Substitutions in an antibody Fv against ribonuclease VapC

The target is ribonuclease VapC from Actinomycetes: MIYLDSCALVKLVITEQETAALLARLRGHDEEVVTSELALTEVIRVVRRSCYTAQRELRVEPAVLDQRLTAAAEVLDRVDQLVVDTDTLLRAGMFADDPHLGSLDAIHLVCALEIGPDLASFITYDRALAKAAADRGIPVEQPH

The starting Fv, with each chain numbered sequentially: VH: EVQLVQSGPELKKPGASVKVSCKASGYTFTDHGMNWVRQAPGQGLEWMGWILPRFGIATYADDFKGRFVFSLDTSVSTAYLQISSLKAEDTAVYYCERRGPNSNWGQGTLVTVSS VL: DIQVTQSPSSLSASVGDRVTITCITSTDLVFGANWYQQKPGKVPKLLISGYPRLQPGVPSRFSGSGSGTDFTLTISSLQPEDVATYYCLQQGLIVSTFGQGTKVEIK

Structure prediction before any mutation:
């Protein structure tokens, strides 16, 4: 399995310089692509926020917002979401390795750890999450 | 077992409308997108677009913007394709396909438009 | 929309031959090509998903590959039951596009 966190998924929604490399990485393997159920909220929220100013004014044409929300839905439909149950939430809350790791990053990390030996790669562009995953021996990648 | 069961064949006159249904079973309907695909007699496959039941968002290929409308009834796990102002060139088999790593196709619905 | 060119449009080969079908896209911003088989009078069947993933129950003689904008379906040893029309579906970020199809026949 290849696990993508929400920052990686957003690169498939909003084209950035890493998008082509990320797509090439996903095409190059016979591996199931997964994320957390948390991504259903995070990806859509990030995409919406990207279209507004700090003053909550729309800073793109309405058609661009619609296109990005459609792309977010399409990306989320292409990947399987691992369930975030009470046990997952408790393990994420009790995660002791980095006391400054944010709640959302801890949930992604615990979801990836629950995959166990079947986890071939963990793709994130967040430095704190990448370090926390690498410290647990998870193969971390940042296609660029 | 995943199954997509489509409504039966339709014979229509030009200018009429048709609504093709695609009833899904064997999976959580809102977890997977639904593609619509057209195949005119003796022709290749055309991707018409898709609808995402979880989000209620439909996307259409350029040639299918206008007279073609995708819709859902999630209470009965059913996707619909409605075609208005039917033309002879709309004569085709219309397929629904569950999008995802394990694709499943409906059996197809023949729509015949003739005067 | 993405432009897709599938080649050849038809081919005729002997049992045991290696067959190659190519699908070229106008952009590399794609998830990859799905490959479908359609036998006469039947519904299409997915053989290979965009992560060159062989579908359950599909013989191992079928394989997919892709590089940049070029995607290939290979049948390593053509069998009589492989007579069909093959389609690539290129999956863009928002819209997808079928190739025009390749009709495969036995000599």
């Amino acid at each position: 399995m290849i696990y993508l966190d929400s920052c990686a998924l957003v690169k498939l929604v909003i084209t950035e310089q890493e998008t082509a490399a990320l797509l090439a990485r996903l095409r190059g393997h016979d591996e199931e692509v997964v994320t957390s159920e948390l991504a259903l909220t995070e990806v859509i929220r990030v995409v919406r926020r990207s279209c507004y100013t700090a003053q909550r004014e729309l800073r793109v044409e309405p058609a661009v917002l619609d296109q990005r929300l459609t792309a977010a839905a399409e990306v989320l439909d292409r990947v399987d979401q691992l369930v975030v149950d009470t046990d997952t939430l408790l393990r994420a809350g009790m995660f002791a390795d980095d006391p400054h790791l944010g709640s959302l990053d801890a949930i992604h990390l615990v979801c990836a750890l629950e995959i166990g030996p079947d986890l071939a790669s963990f793709i994130t562009y967040d430095r704190a999450l990448a370090k926390a995953a690498a410290d647990r021996g998870i193969p971390v990648e940042q296609p660029h | 077992e995943v199954q997509l069961v489509q409504s039966g064949p339709e014979l229509k006159k030009p200018g009429a409308s048709v609504k093709v249904s695609c009833k899904a079973s064997g999976y959580t309907f809102t977890d997977h997108g639904m593609n619509w695909v057209r195949q005119a007699p003796g022709q290749g496959l055309e991707w018409m677009g898709w609808i995402l039941p979880r989000f209620g968002i439909a996307t259409y290929a350029d040639d299918f913007k206008g007279r073609f409308v995708f819709s859902l009834d999630t209470s009965v796990s059913t996707a619909y394709l409605q075609i208005s102002s039917l033309k002879a060139e709309d004569t085709a088999v219309y397929y629904c396909e569950r999008r995802g790593p394990n694709s499943n196709w409906g059996q197809g619905t023949l729509v015949t438009v003739s005067s | 929309d993405i432009q897709v060119t599938q080649s050849p449009s038809s081919l005729s080969a002997s049992v045991g031959d290696r067959v190659t079908i190519t699908c070229i896209t106008s952009t590399d911003l794609v998830f990859g090509a799905n490959w479908y088989q359609q036998k006469p009078g039947k519904v299409p069947k997915l053989l290979i998903s965009g992560y060159p993933r062989l579908q359950p129950g599909v013989p191992s003689r079928f394989s997919g590959s892709g590089s940049g904008t070029d995607f290939t379906l290979t049948i390593s040893s053509l069998q009589p039951e492989d007579v069909a029309t093959y389609y690539c579906l290129q999956q863009g970020l928002i819209v997808s596009t079928f190739g025009q199809g390749t009709k495969v026949e036995i000599k």

All structures and binding effects described here were predicted by computation, not measured.

Candidate 1. Heavy-chain Gly33→Asn changed a CDR-H1 residue whose backbone hydrogen-bonded to target Asp77. The calculation strongly disfavored it relative to the starting design, which remained the reference. No reliable binding pose emerged. With its backbone so close to the target, this position may have had little room for a side chain.

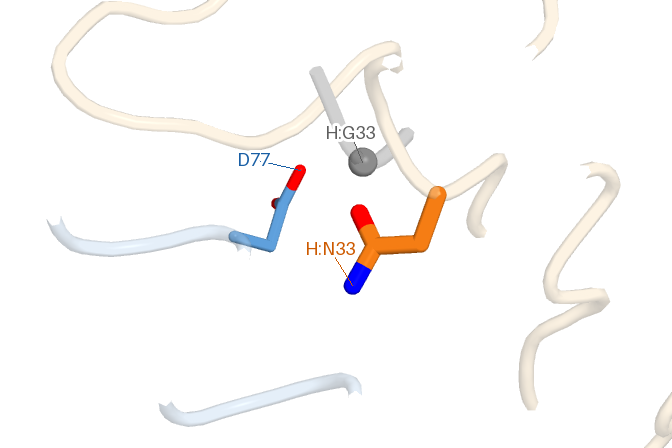
Heavy-chain Gly33→Asn near target Asp77, with the old residue in gray, the new one in orange and target residues in blue. Only one of the repeated predictions is pictured each time, with dashes for its possible hydrogen bonds; the text goes by what most predictions agree on, which may be fewer bonds.

Candidate 2. Light-chain Phe31→Ile + Pro52→Tyr altered two loops. Phe31 in CDR-L1 had rested against target Leu23 and Arg78, while Pro52 in CDR-L2 only grazed Arg27 and Asp30. The pair scored far below the reference and was dropped. The complex could not be modelled with confidence. Losing a flat ring against the arginine may have hurt, but so may replacing a rigid proline.

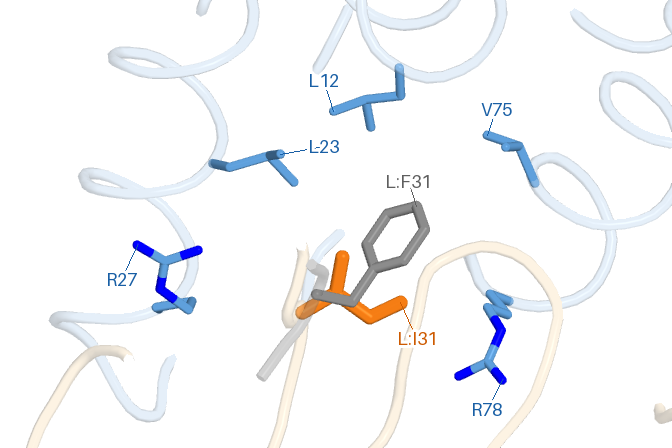
Light-chain Phe31→Ile among target Leu12, Leu23, Arg27, Val75 and Arg78.

Candidate 3. Heavy-chain Ile57→Leu + Arg99→Gln replaced a CDR-H2 residue lying against target Thr70 and a CDR-H3 residue touching the similarly charged target Arg78. The candidate was expected to be a weaker binder and was set aside. Its pose was uncertain, so contacts offered no explanation. Any relief of charge repulsion was apparently not enough to carry the pair.

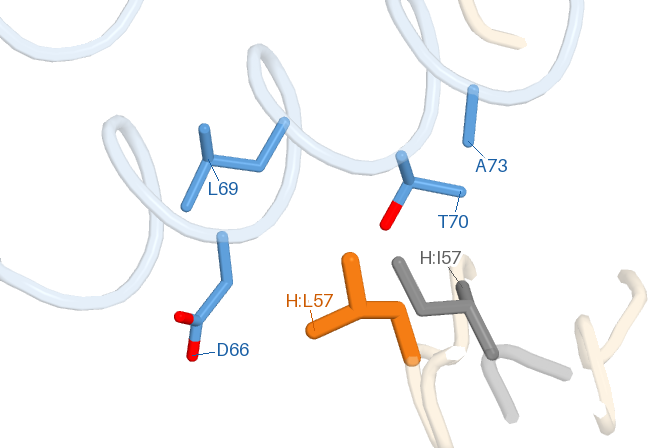
Heavy-chain Ile57→Leu near target Asp66, Leu69, Thr70 and Ala73.

Candidate 4. Light-chain Val30→Ile + Tyr51→Trp enlarged two side chains. The backbone of Val30 in CDR-L1 had hydrogen-bonded to target Arg27, and Tyr51 in CDR-L2 had merely brushed the area around Leu26, Val33 and Arg78. The pair was predicted to boost binding greatly and became the reference. Ile30 kept the hydrogen bond and reached target Leu23. Trp51 packed against Leu12, Leu26, Val33, Arg78 and Val79, and its backbone hydrogen-bonded to Arg78. Better coverage of this largely hydrophobic patch probably outweighed the loss of a hydrogen bond from heavy-chain Trp50 to target Glu74, though neither substitution was tested alone.

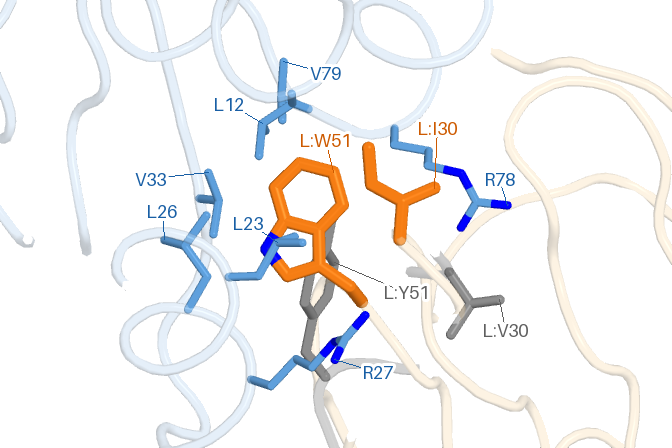
Light-chain Val30→Ile + Tyr51→Trp with target Leu12, Leu23, Leu26, Arg27, Val33, Arg78 and Val79, the old binder superimposed on the new pose.

Candidate 5. Light-chain Ile94→Thr changed a CDR-L3 residue that sat against target Gln67 and Thr70. It was inferior by the score and was not kept. Thr94 touched Ala71 instead, and light-chain Trp51 shifted its contacts. The smaller, more polar side chain probably covered this stretch of target helix less well.

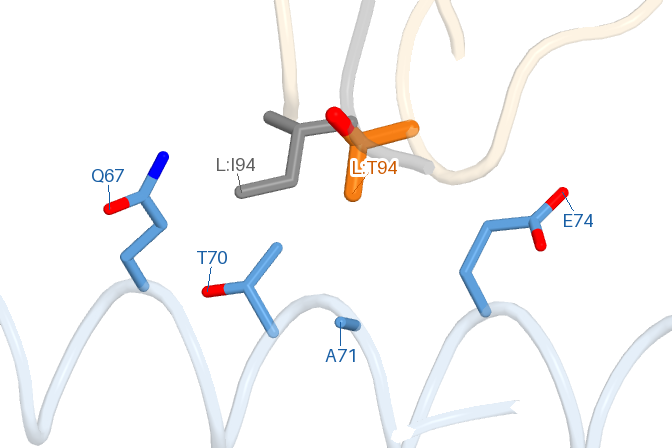
Light-chain Ile94→Thr beside target Gln67, Thr70, Ala71 and Glu74.

Candidate 6. Light-chain Leu29→Pro changed a CDR-L1 residue whose backbone hydrogen-bonded to target Arg27. The calculation favored it, making it the new reference. The hydrogen bond survived, neighboring light-chain Asp28 gained a salt bridge to Arg27, and the backbone of light-chain Ile94 bonded to target Glu74. Proline restricts backbone motion and may have held the loop in a shape suited to Arg27. Light-chain Trp51 gained contact with Arg27 but lost Leu12 and Arg78, suggesting that those two contacts were dispensable.

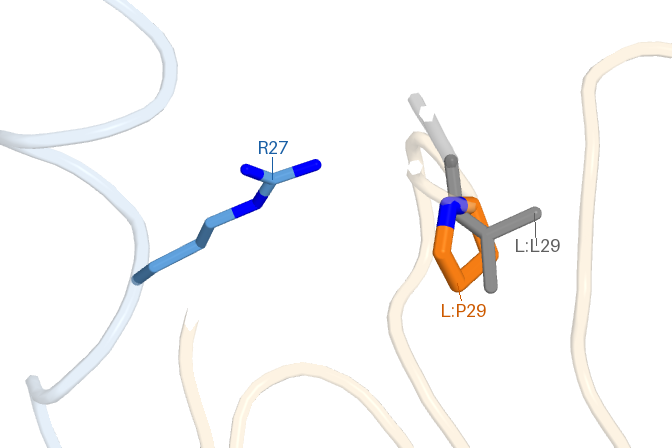
Light-chain Leu29→Pro next to target Arg27.

Candidate 7. Heavy-chain Gly100→Arg + Pro101→Lys put positive charges at two CDR-H3 positions that had made no consistent contact with the target. The candidate scored about level with the reference, which stayed in place. Both new residues formed salt bridges to target Asp80, and Arg100 also touched Arg78 and hydrogen-bonded to the Asp77 backbone. Exposed salt bridges often yield little because they compete with water, and contacts with target Glu74 were lost elsewhere, so gains and costs may have cancelled.

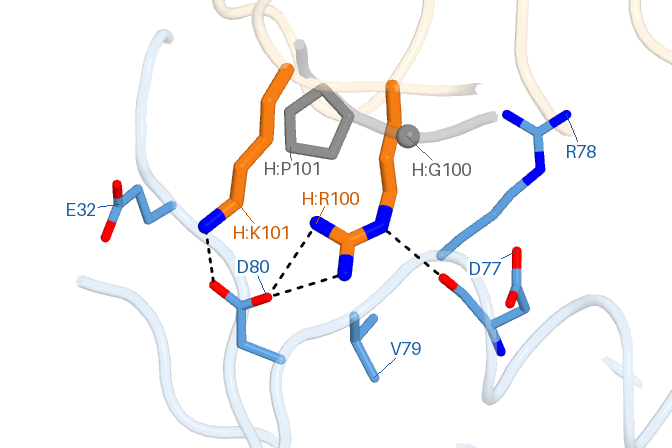
Heavy-chain Gly100→Arg + Pro101→Lys with target Glu32, Asp77, Arg78, Val79 and Asp80.

Candidate 8. Heavy-chain Leu52→Ile + light-chain Asp28→Glu made two conservative changes. Leu52 in CDR-H2 had packed against target Ala73 and Asp77, and Asp28 had formed the salt bridge to Arg27. The pair was predicted to diminish binding and was discarded. Both new residues preserved those interactions, but light-chain Ile30 and Trp51 lost their contacts with target Arg27, and heavy-chain Arg99 lost Glu74. The longer glutamate may have disturbed the arrangement around Arg27, although a cost from the isoleucine could not be excluded.

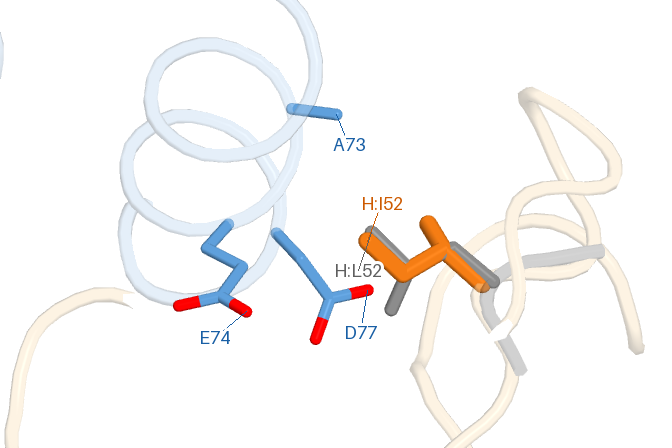
Heavy-chain Leu52→Ile against target Ala73, Glu74 and Asp77.

Candidate 9. Heavy-chain Gly33→Arg + Leu52→Lys + light-chain Ile94→Ser changed three residues facing one target helix. Gly33 had bonded to target Asp77, Leu52 had touched Ala73 and Asp77, and Ile94 had covered Gln67, Thr70 and Ala71 while its backbone bonded to Glu74. The candidate was expected to be a much weaker binder, so the reference stood. No dependable pose was found. Positive charges might seem to suit this acidic helix, but crowding at position 33 and lost hydrophobic packing were both plausible costs.

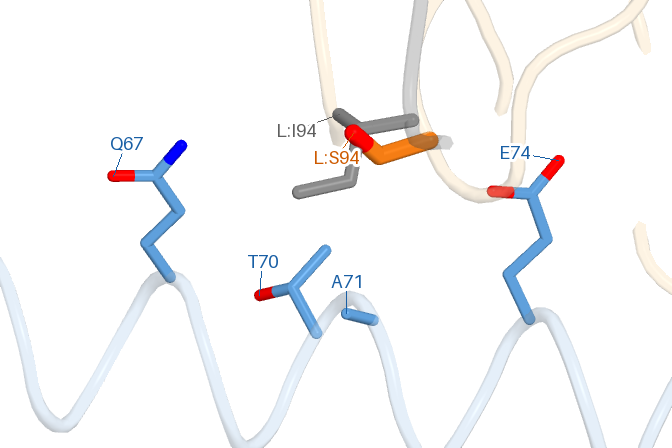
Light-chain Ile94→Ser with target Gln67, Thr70, Ala71 and Glu74, the variant superimposed on the earlier design's pose.

Candidate 10. Heavy-chain Trp50→Asp + Gly100→Arg + light-chain Ser96→His spanned three loops. Trp50 in CDR-H2 had lain against target Thr70 and Glu74, whereas Gly100 and Ser96, in CDR-L3, had no lasting contacts. This combination scored above the reference and replaced it. Arg100 hydrogen-bonded to the backbone of target Asp77 and Arg78, packed against Arg78 and Val79, and formed a salt bridge to Asp80. His96 only skimmed Arg78, and Asp50 sat near the like charge of Glu74. Arg100 was the most visible source of the gain, but it had brought no net benefit alongside Lys101 in candidate 7, so the accompanying substitutions probably mattered.

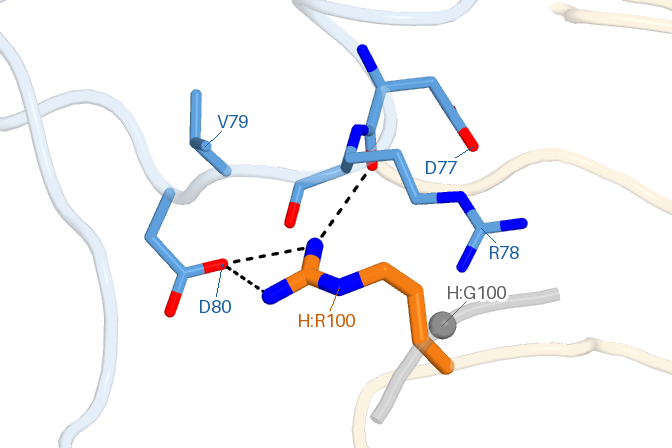
Heavy-chain Gly100→Arg along target Asp77, Arg78, Val79 and Asp80.

Candidate 11. Heavy-chain Gly33→Val + light-chain Leu93→Asp changed the glycine bonded to target Asp77 and a CDR-L3 residue resting on Ala71. The result was far inferior by the score and was not carried forward. Val33 kept the backbone bond and pressed against Asp77, but heavy-chain Arg99 lost a salt bridge to that residue, and heavy-chain Phe55 lost target Ile44. Asp93 hardly reached the target. The valine may have nudged the heavy chain out of place, while the aspartate traded hydrophobic contact for a negative charge near target Glu74.

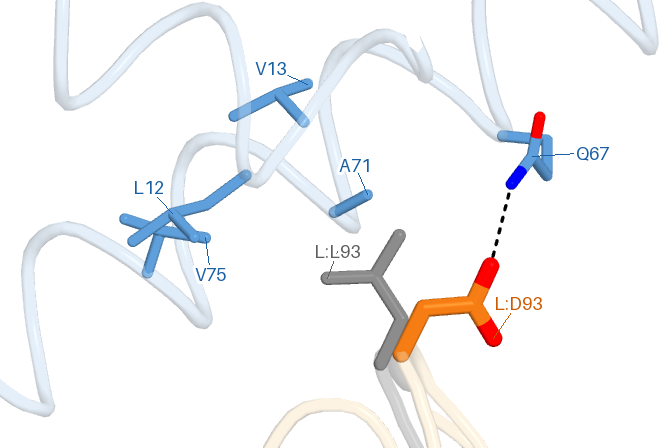
Light-chain Leu93→Asp near target Leu12, Val13, Gln67, Ala71 and Val75.

Candidate 12. Heavy-chain Arg99→Gln, now alone, replaced a residue that in the current reference formed salt bridges to target Glu74 and Asp77 while lying close to Arg78. Predicted binding was essentially unchanged, and Arg99 was retained. Gln99 made only a faint contact with Arg78, so the lost attraction and relieved repulsion may have balanced. This cast suspicion on heavy-chain Ile57→Leu in candidate 3, although the background had since changed.

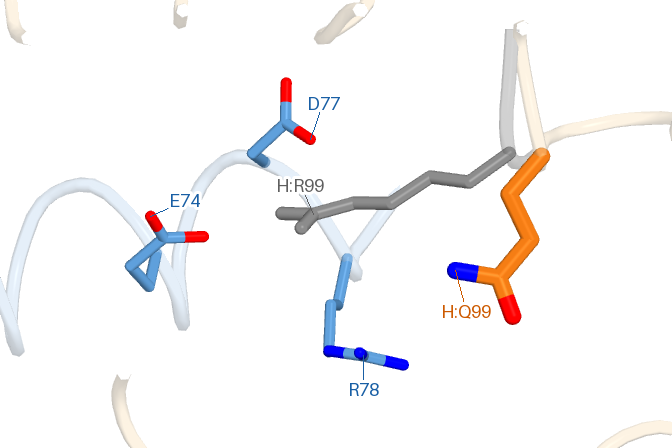
Heavy-chain Arg99→Gln with target Glu74, Asp77 and Arg78.

Candidate 13. Heavy-chain Gly33→Arg + Leu52→Tyr enlarged the glycine at target Asp77 and the leucine lying across Ala73, Glu74 and Asp77. The calculation heavily disfavored the pair, and the reference was kept. The model gave no trustworthy pose. Too much bulk against the helix was a likely cause, consistent with every other replacement of Gly33, though the tyrosine's share was unknown.

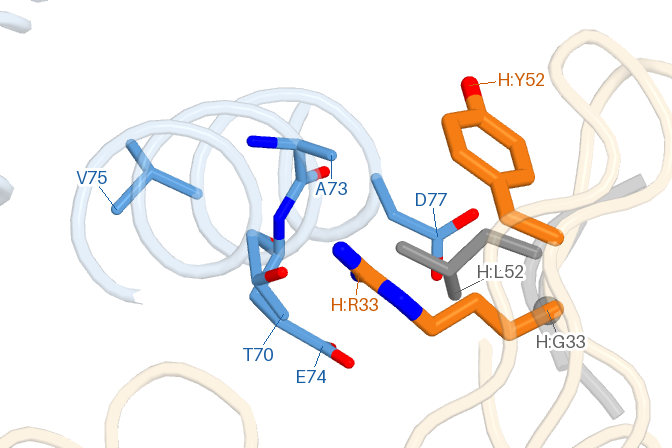
Heavy-chain Gly33→Arg + Leu52→Tyr with target Thr70, Ala73, Glu74, Val75 and Asp77, the variant superimposed on the earlier design's pose.

Candidate 14. Heavy-chain Leu52→Lys + Phe55→Glu + light-chain Pro52→Ile added two charges to CDR-H2 and removed a CDR-L2 proline. Leu52 had touched target Ala73, Glu74 and Asp77, Phe55 had covered Leu40, Ile44, Ala73 and Leu76, and Pro52 had grazed Arg27. The set was predicted to diminish binding sharply and was dropped. Lys52 gained a salt bridge to target Glu74, and light-chain Ile52 reached Glu32 and Val33, but Glu55 kept only Ala73. Replacing the ring on that hydrophobic patch with a charge probably cost more than the new contacts returned.

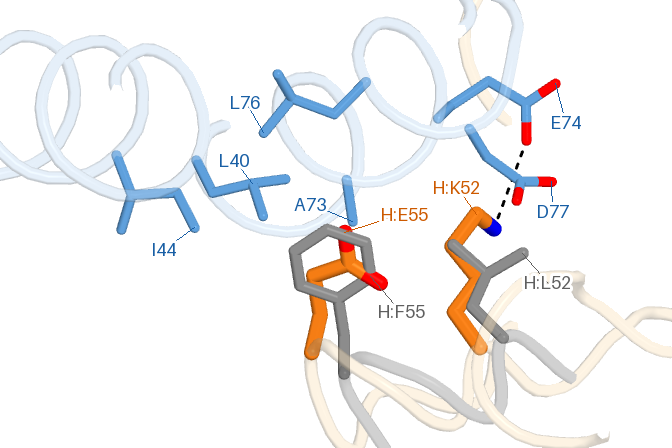
Heavy-chain Leu52→Lys + Phe55→Glu with target Leu40, Ile44, Ala73, Glu74, Leu76 and Asp77.

Candidate 10 was the best design overall, with a confidently modelled interface, and was expected to be a much stronger binder than the starting Fv. It carried heavy-chain Trp50→Asp + Gly100→Arg and light-chain Leu29→Pro + Val30→Ile + Tyr51→Trp + Ser96→His.

Its sequence was: VH: EVQLVQSGPELKKPGASVKVSCKASGYTFTDHGMNWVRQAPGQGLEWMGDILPRFGIATYADDFKGRFVFSLDTSVSTAYLQISSLKAEDTAVYYCERRRPNSNWGQGTLVTVSS VL: DIQVTQSPSSLSASVGDRVTITCITSTDPIFGANWYQQKPGKVPKLLISGWPRLQPGVPSRFSGSGSGTDFTLTISSLQPEDVATYYCLQQGLIVHTFGQGTKVEIK

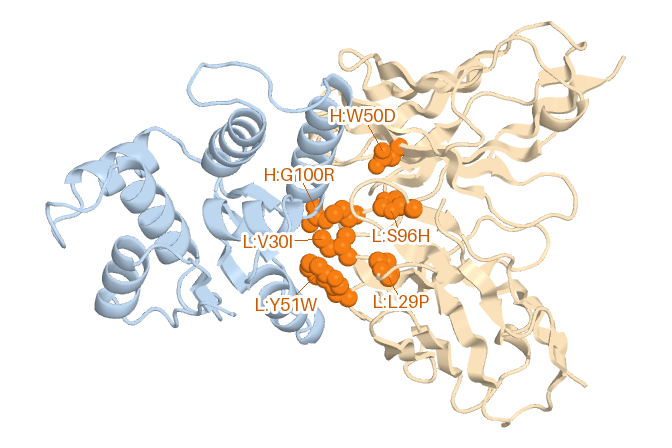
The whole final complex, with the target in pale blue, the binder in pale orange and side chains that differ from the start as orange spheres.

Against this target, the predictions favored hydrophobic coverage of three surfaces. Light-chain Ile30 and Trp51 covered the area around target Leu12, Leu23 and Leu26. Heavy-chain Phe55 covered target Leu40, Ile44 and Leu76. Heavy-chain Leu52 and Ile57, with light-chain Leu93 and Ile94, lined the target helix from Gln67 to Asp77.

Among the polar contacts, the predictions favored a CDR-L1 with Pro29 and Asp28 holding target Arg27, and glycine at heavy-chain position 33 beside Asp77. The best design also kept light-chain Phe31 against target Arg78 and used heavy-chain Arg100 to reach Asp80 and the nearby backbone, a benefit seen only in combination.

The predictions argued against adding a side chain at heavy-chain position 33 or putting polar or charged residues on the hydrophobic contacts, although most of that evidence came from combined substitutions. Extra salt bridges did not reliably improve predicted binding.